User: A tryptophan sits among isoleucines and basic residues at this site on a Flavobacteriales Immunity protein 35 domain-containing protein.

The target is: MLNKEEIKEIAKRYVKEIQEEINIELIILSEMTINKSYGSIYFWGAKDSKKHRLAGNGPFLVESKAGRVLQFGTADPTEYYITQYENGTWKPGSNDVWYPN

My starting minibinder is: ESEVVKEFLRAFDELGDGESRVVRVDKSELFEDEEPEEIEFRFRKVRVDGKELLIPEDIPDETEYVLVRKYKGFLLITDAADLAELQ

A model of the two together, with the target as the first chain:
């Protein structure tokens, strides 16, 4: 089981990898983080939101068990995705899953 | 999600390189400090460094450029003072 600091470092790597691909500085919105027993849910966006606007960038879950990242969508409220995950009805697409290594 | 996001994602999927399409957008989603107003902009799909872009055409001189990029299922909308800043 990974501790909260370890999963936060994974969240930073995930966002950094996206940042390097799109060449736009990104940040995690730490004040919005939702902590759960099974991991944490991170919100994120562009650092300079006046110049760069992201759309479809839903929050993501980092699981504490092994640090698997699950990218939520924006079609529904975040609580819907959380509920689906917790109920075991999660149906991620191929681009919704990321592994730290 | 929003109709603007769906419209741009559809344009990325349907346009070939160099083709253009009129996209209906809310002006407040493209430009800071604007009132909500649906407008129609013509966007052209281009490819820069292997990445797909939608760039607007026929923008009035007083209007800043807006670049739309796609990364997986995300859109990235970037304001620029001129086209050179988008490179």
């Amino acid at each position: 089981m990974l501790n909260k600091e370890e999963i936060k470092e994974i969240a930073k790597r995930y966002v950094k990898e996206i940042q390097e691909e799109i060449n736009i500085e990104l940040i995690i919105l730490s004040e919005m983080t939702i902590n759960k027993s099974y991991g944490s849910i991170y919100f994120w966006g562009a650092k300079d939101s006046k110049k760069h606007r992201l759309a479809g960038n839903g929050p993501f879950l980092v699981e504490s068990k092994a640090g698997r990242v699950l990218q939520f969508g924006t079609a529904d409220p975040t609580e819907y995705y959380i509920t689906q995950y917790e109920n075991g009805t999660w149906k991620p697409g191929s681009n919704d899953v990321w592994y730290p290594n | 999600e929003s109709e603007v996001v769906k419209e741009f994602l559809r344009a990325f999927d349907e346009l070939g390189d160099g083709e253009s399409r009129v996209v209906r957008v809310d002006k407040s989603e493209l430009f800071e400090d604007e009132e909500p107003e649906e407008i129609e902009f013509r966007f052209r799909k281009v490819r820069v460094d292997g990445k797909e872009l939608l760039i607007p055409e026929d923008i009035p001189d007083e209007t800043e450029y807006v670049l739309v990029r796609k990364y997986k299922g995300f859109l990235l909308i970037t304001d620029a003072a001129d086209l050179a800043e988008l490179q």

How do they meet?

Reply: The binder's fifth strand pairs with the target backbone from Lys51 to Ala55, placing binder Phe74 against target Trp44. All structures and outcomes here are computed, not measured. Each mutant is compared with the baseline, the best design so far.

User: I'm considering ordering F74M. Is it predicted to bind better or worse?

Reply: Better; predicted binding improves, so Met74 joins the baseline. It keeps phenylalanine's contacts with target Trp44, Gly56 and Asn57, giving up Gln71. A flexible hydrophobic chain may fit here more easily than a rigid ring.

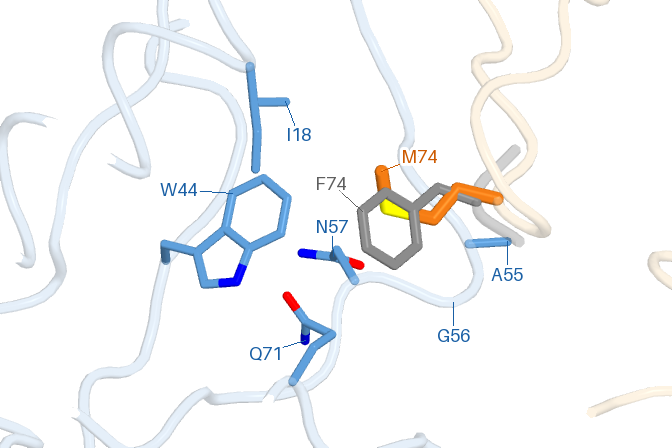
F74M, with the old side chain gray, the new one orange, and target residues including Trp44, Gly56 and Asn57 blue. These views use one predicted model apiece and draw its polar contacts as dashes; a bond that most other predictions lack is treated as absent in the text.

User: Does modelled binding get worse or better with L75V?

Reply: Most likely neither, so Leu75 stays. Its backbone hydrogen bond to target Ala55 gives way to glancing contacts. The binder shifts and its own Lys51 bonds to the backbone of target Glu20, perhaps compensating.

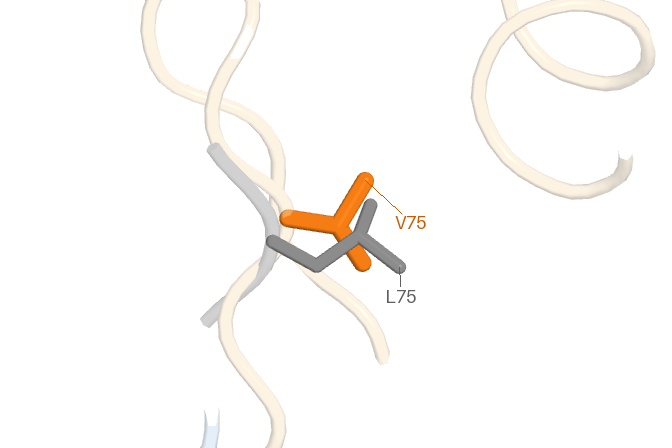
L75V, with the old binder laid onto the new pose.

User: Is the D79Y, A80P mutant expected to be a stronger binder?

Reply: No, equivalent in the predictions, and neither substitution is kept. Tyrosine preserves the fifth strand's backbone pairing with target Lys51 but loses aspartate's salt bridge to target Arg53. Proline only grazes that lysine.

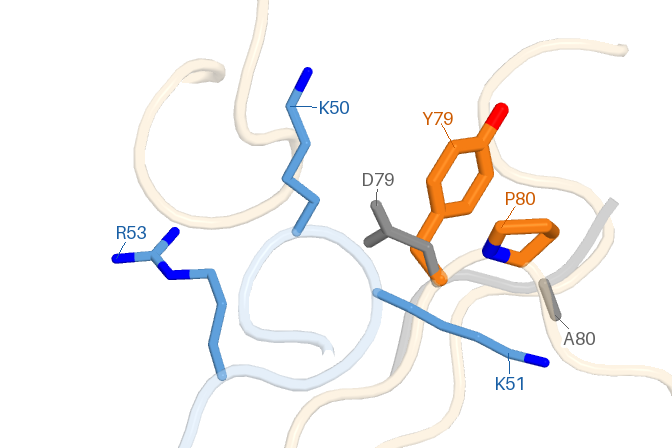
D79Y and A80P beside target Lys50, Lys51 and Arg53.

User: After M74N, is binding predicted to be more or less avid?

Reply: Far less avid, it seems, with no reliable placement predicted. Methionine lies against target Trp44 and Gly56, a surface that probably suits a short, polar amide poorly.

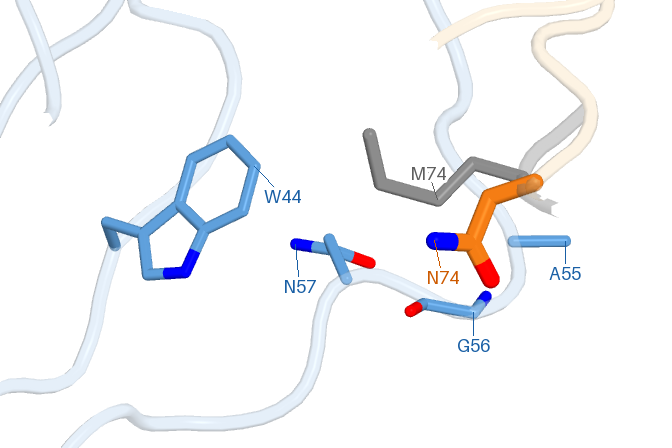
M74N laid onto the earlier pose, near target Trp44, Gly56 and Asn57.

User: If I order E32P, should I expect better or worse binding?

Reply: Neither; expect about the same, so Glu32 stays. This binder loop trades a salt bridge with target Lys50 for proline's contact with target Arg53, possibly an even exchange.

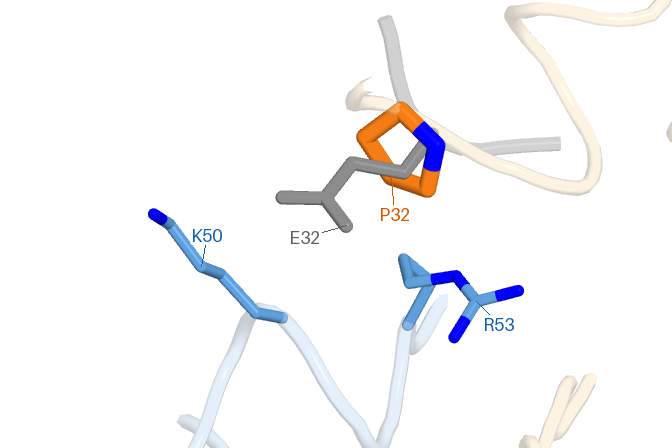
E32P beside target Lys50 and Arg53.

User: Which way does predicted binding go with T78Y?

Reply: Much worse, most likely. Binder Thr78 nestles against target Lys51 and His52, hydrogen-bonding to the histidine. Tyrosine instead bonds to the backbone of target Ile22, suggesting it is too bulky for threonine's place.

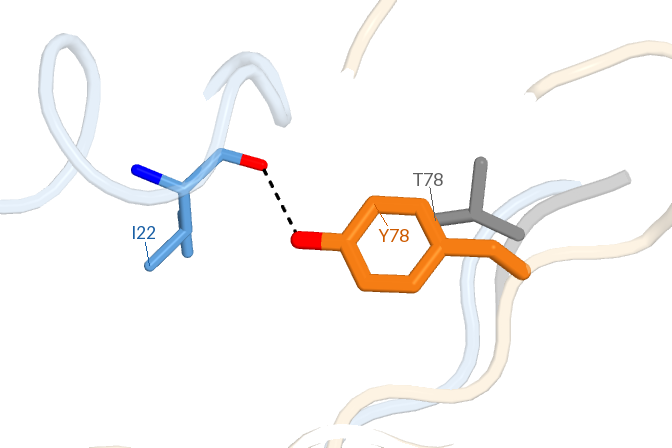
T78Y near target Ile22, with the old binder laid onto the new pose.

User: Is Y65I a stronger binder in the predictions?

Reply: No, it is predicted to be far weaker. Neither residue at this fourth-strand position steadily touches the target, yet the binder shifts and loses bonds to target Lys51 and Arg53. The tyrosine may support the binder's own fold.

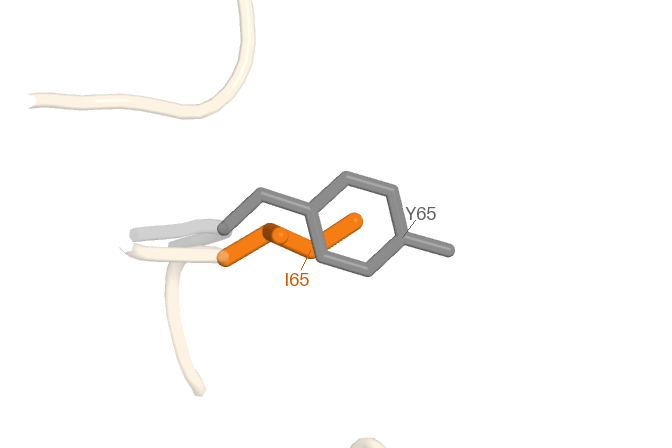
Y65I, with the old binder superimposed on the new pose.

User: After L76T, does the modelled binder hold on more or less avidly?

Reply: Apparently neither; predicted binding looks unchanged, and Leu76 stays. Threonine keeps this fifth-strand position against target Ile24 and Leu54 but loses Ile22. Binder Met74 now reaches that isoleucine, perhaps making up the difference.

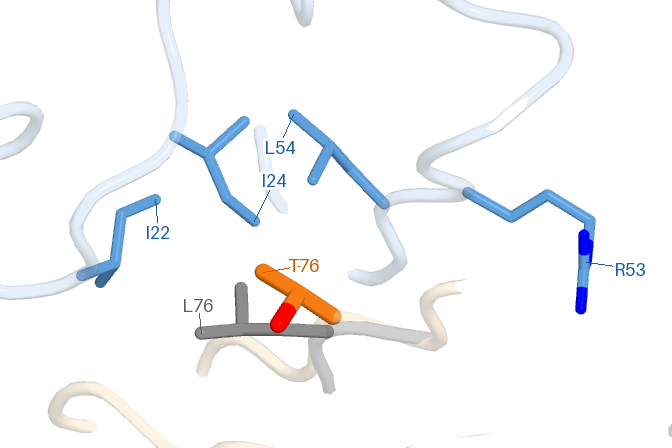
L76T among target Ile22, Ile24 and Leu54.

User: I'm weighing an order for E32K. Is its predicted binding better or worse?

Reply: Neither, it comes out about the same and is not kept. Lysine merely brushes target Lys50 and Arg53. As with proline, losing glutamate's salt bridge seems to cost little.

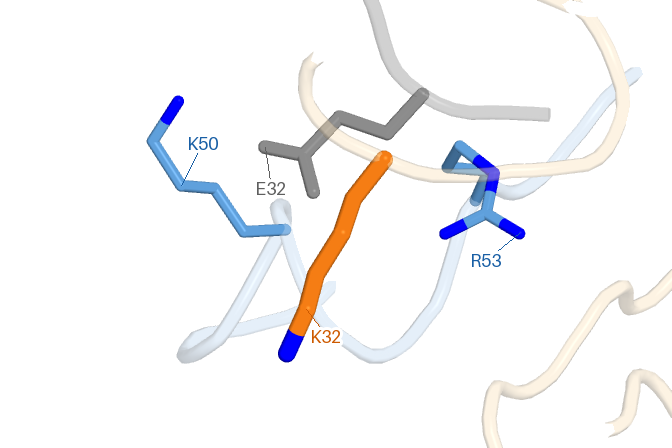
E32K near target Lys50 and Arg53.

User: Does computed binding get worse or better with E1T and R69F together?

Reply: Worse, most likely. The binder's first residue loses its faint contact with target Thr74 and Ala75. On the fourth strand, phenylalanine rests against target Ile22 but cannot supply arginine's hydrogen bond to its backbone, and the pose moves. Neither substitution can be blamed alone.

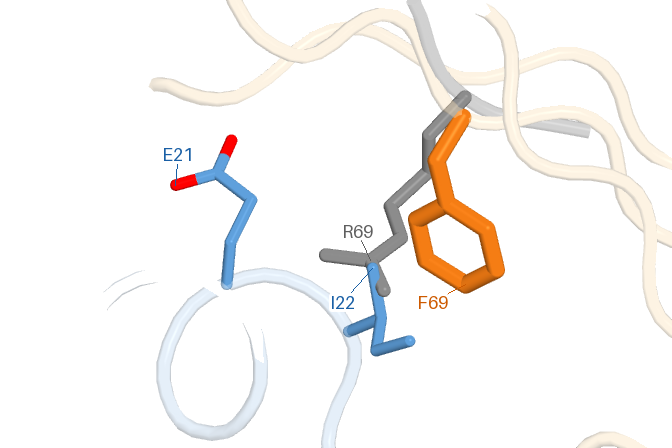
R69F near target Glu21 and Ile22, with the old binder laid onto the new pose.

User: Is the Y71S, D79Y mutant predicted to be stronger than the baseline?

Reply: Yes, stronger in the predictions, and both substitutions carry forward. On the fourth strand, Tyr71 covers target Ile18, Glu21 and Ile22, whereas serine only skims Ile22. Binder Tyr79 again keeps the backbone pairing and loses the salt bridge, while binder Ser2 and Glu29 gain hydrogen bonds to target Arg53. These mixed changes don't clearly explain the gain, and neither substitution is tested alone.

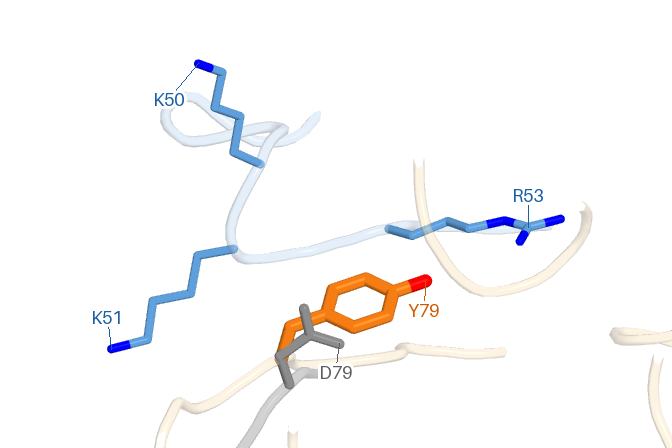
D79Y beside target Lys50, Lys51 and Arg53.

User: After D82S, should I expect more or less avid binding?

Reply: More avid, the predictions suggest, so Ser82 enters the baseline. Neither residue in this binder loop makes lasting contact with the target, leaving the gain unexplained.

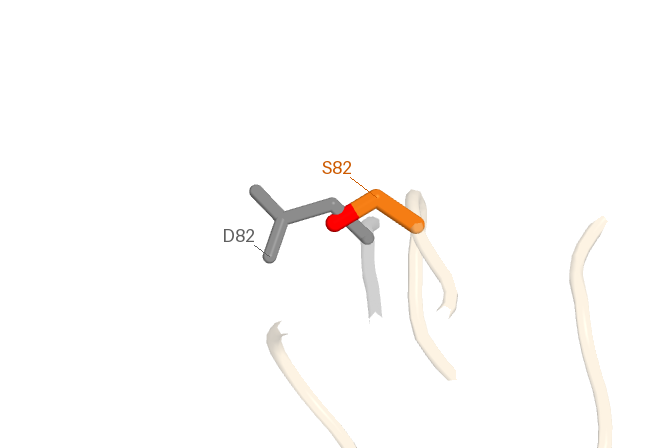
A close view of D82S.

User: Before I order L76V with T78V, is predicted binding better or worse?

Reply: Worse; predicted binding drops sharply. Binder Val76 keeps target Ile22 and Ile24 and adds Leu54. Binder Val78 still meets target His52 but loses the hydrogen bond and the contact with target Lys51. This pair alone cannot separate the effects.

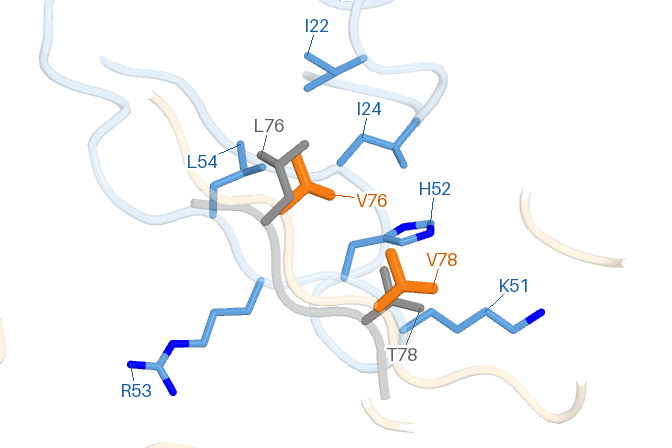
L76V and T78V near target Ile22, Ile24, Lys51, His52 and Leu54.

User: With T78V alone, does modelled binding get worse or better?

Reply: Much worse, most likely, and no dependable binding mode emerges. Valine has nearly threonine's shape but no hydroxyl, which suggests the hydrogen bond to target His52 matters greatly.

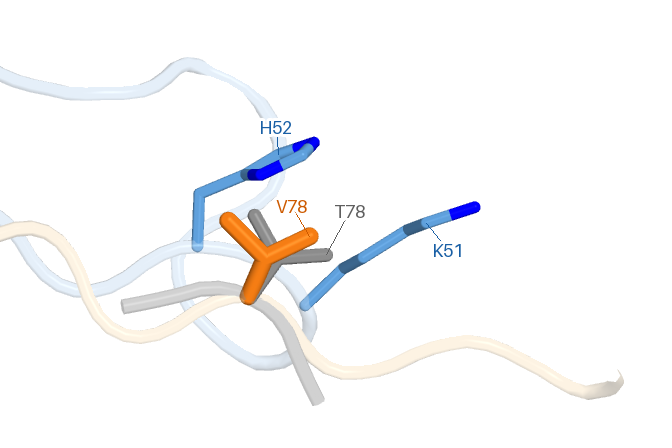
T78V laid onto the earlier pose, beside target Lys51 and His52.

User: Is I77V expected to be a stronger binder?

Reply: No, it is predicted to be far weaker, and its placement is uncertain. Binder Ile77 pairs backbones with target Arg53 and also leans against it. Valine could still pair, so the missing carbon may matter for packing there or within the binder.

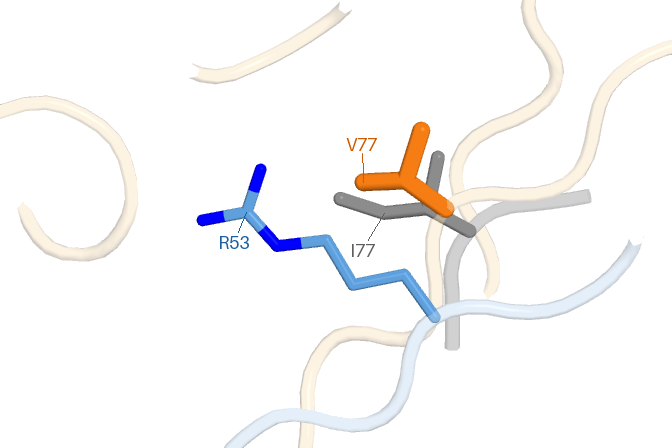
I77V laid onto the earlier pose, beside target Arg53.

User: After M74F, is computed binding more or less avid?

Reply: Far less avid, the predictions suggest. Phenylalanine keeps target Trp44, Gly56 and Asn57 and touches Ile18 instead of Ile22. Methionine is thus preferred in both backgrounds, plausibly for its adaptable shape.

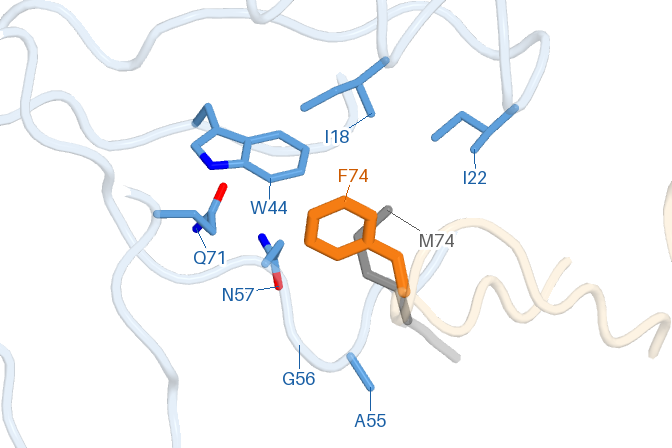
M74F among target Ile18, Ile22, Trp44, Gly56 and Asn57.

User: I might order R69K. Is it predicted to bind better or worse?

Reply: Worse; predicted binding falls steeply, with no trustworthy pose. Lysine keeps the charge, so arginine's reach and hydrogen-bonding geometry toward the backbone of target Ile22 are probably what count.

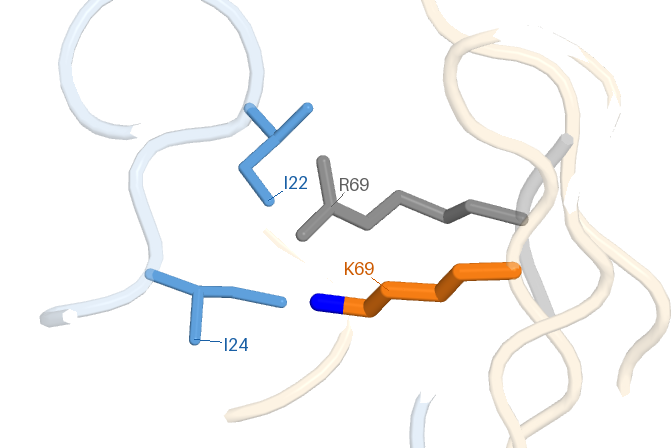
R69K laid onto the earlier pose, near target Ile22 and Ile24.

User: Does V4W make predicted binding worse or better?

Reply: Much worse, most likely. Val4, in the binder's first helix, hardly reaches target Arg53, while in the mutant both tryptophan and binder Tyr79 press against it. Added contact doesn't explain the drop, though the large ring might crowd the helix.

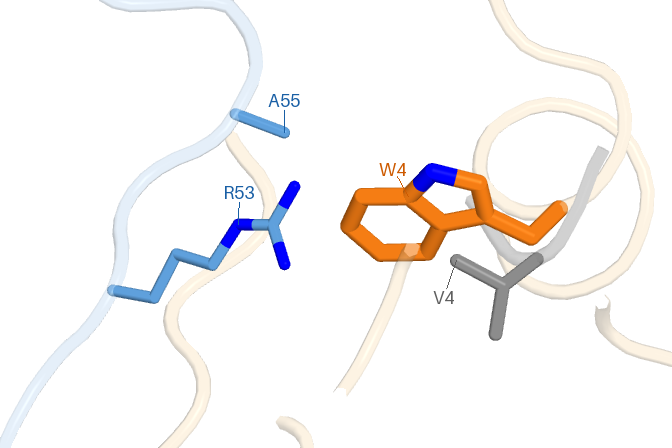
V4W beside target Arg53 and Ala55.

User: Which design is best overall?

Reply: The one carrying Y71S, F74M, D79Y and D82S, predicted to bind far better than the start through a confidently modelled interface.

Its sequence is: ESEVVKEFLRAFDELGDGESRVVRVDKSELFEDEEPEEIEFRFRKVRVDGKELLIPEDIPDETEYVLVRKSKGMLLITYAASLAELQ

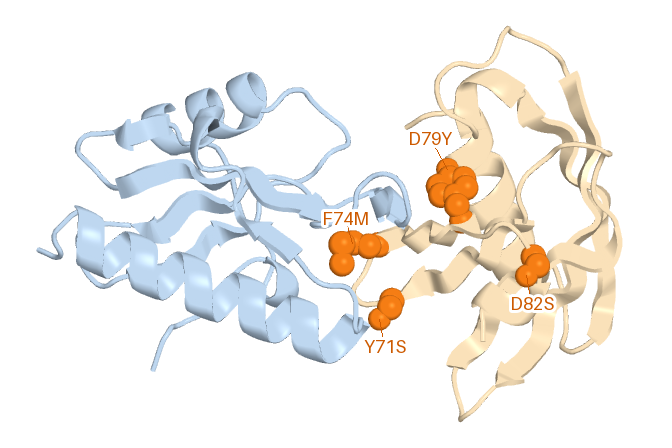
The final complex, target pale blue and binder pale orange, with the substituted side chains as orange spheres.

User: What does this target want from a binder?

Reply: The predictions favor a strand whose positions 75, 77 and 79 pair with the backbones of target Ala55, Arg53 and Lys51. Along it, they favor flexible, hydrophobic Met74 against target Trp44, the full bulk of Ile77 against target Arg53, and small, hydroxyl-bearing Thr78 at target His52. From the neighboring strand, Arg69 supplies a hydrogen bond to the backbone of target Ile22.

Binder Leu76 covers target Ile22 and Ile24 but can give way to threonine, and binder positions 32 and 75 also tolerate the changes tried. Ser71 with Tyr79, and Ser82, are favored in the binder for less clear reasons.

The predictions disfavor asparagine or phenylalanine at binder position 74, valine at 77, valine or tyrosine at 78, lysine at 69 and tryptophan at 4. They also favor keeping binder Tyr65, even though it makes no steady contact with the target.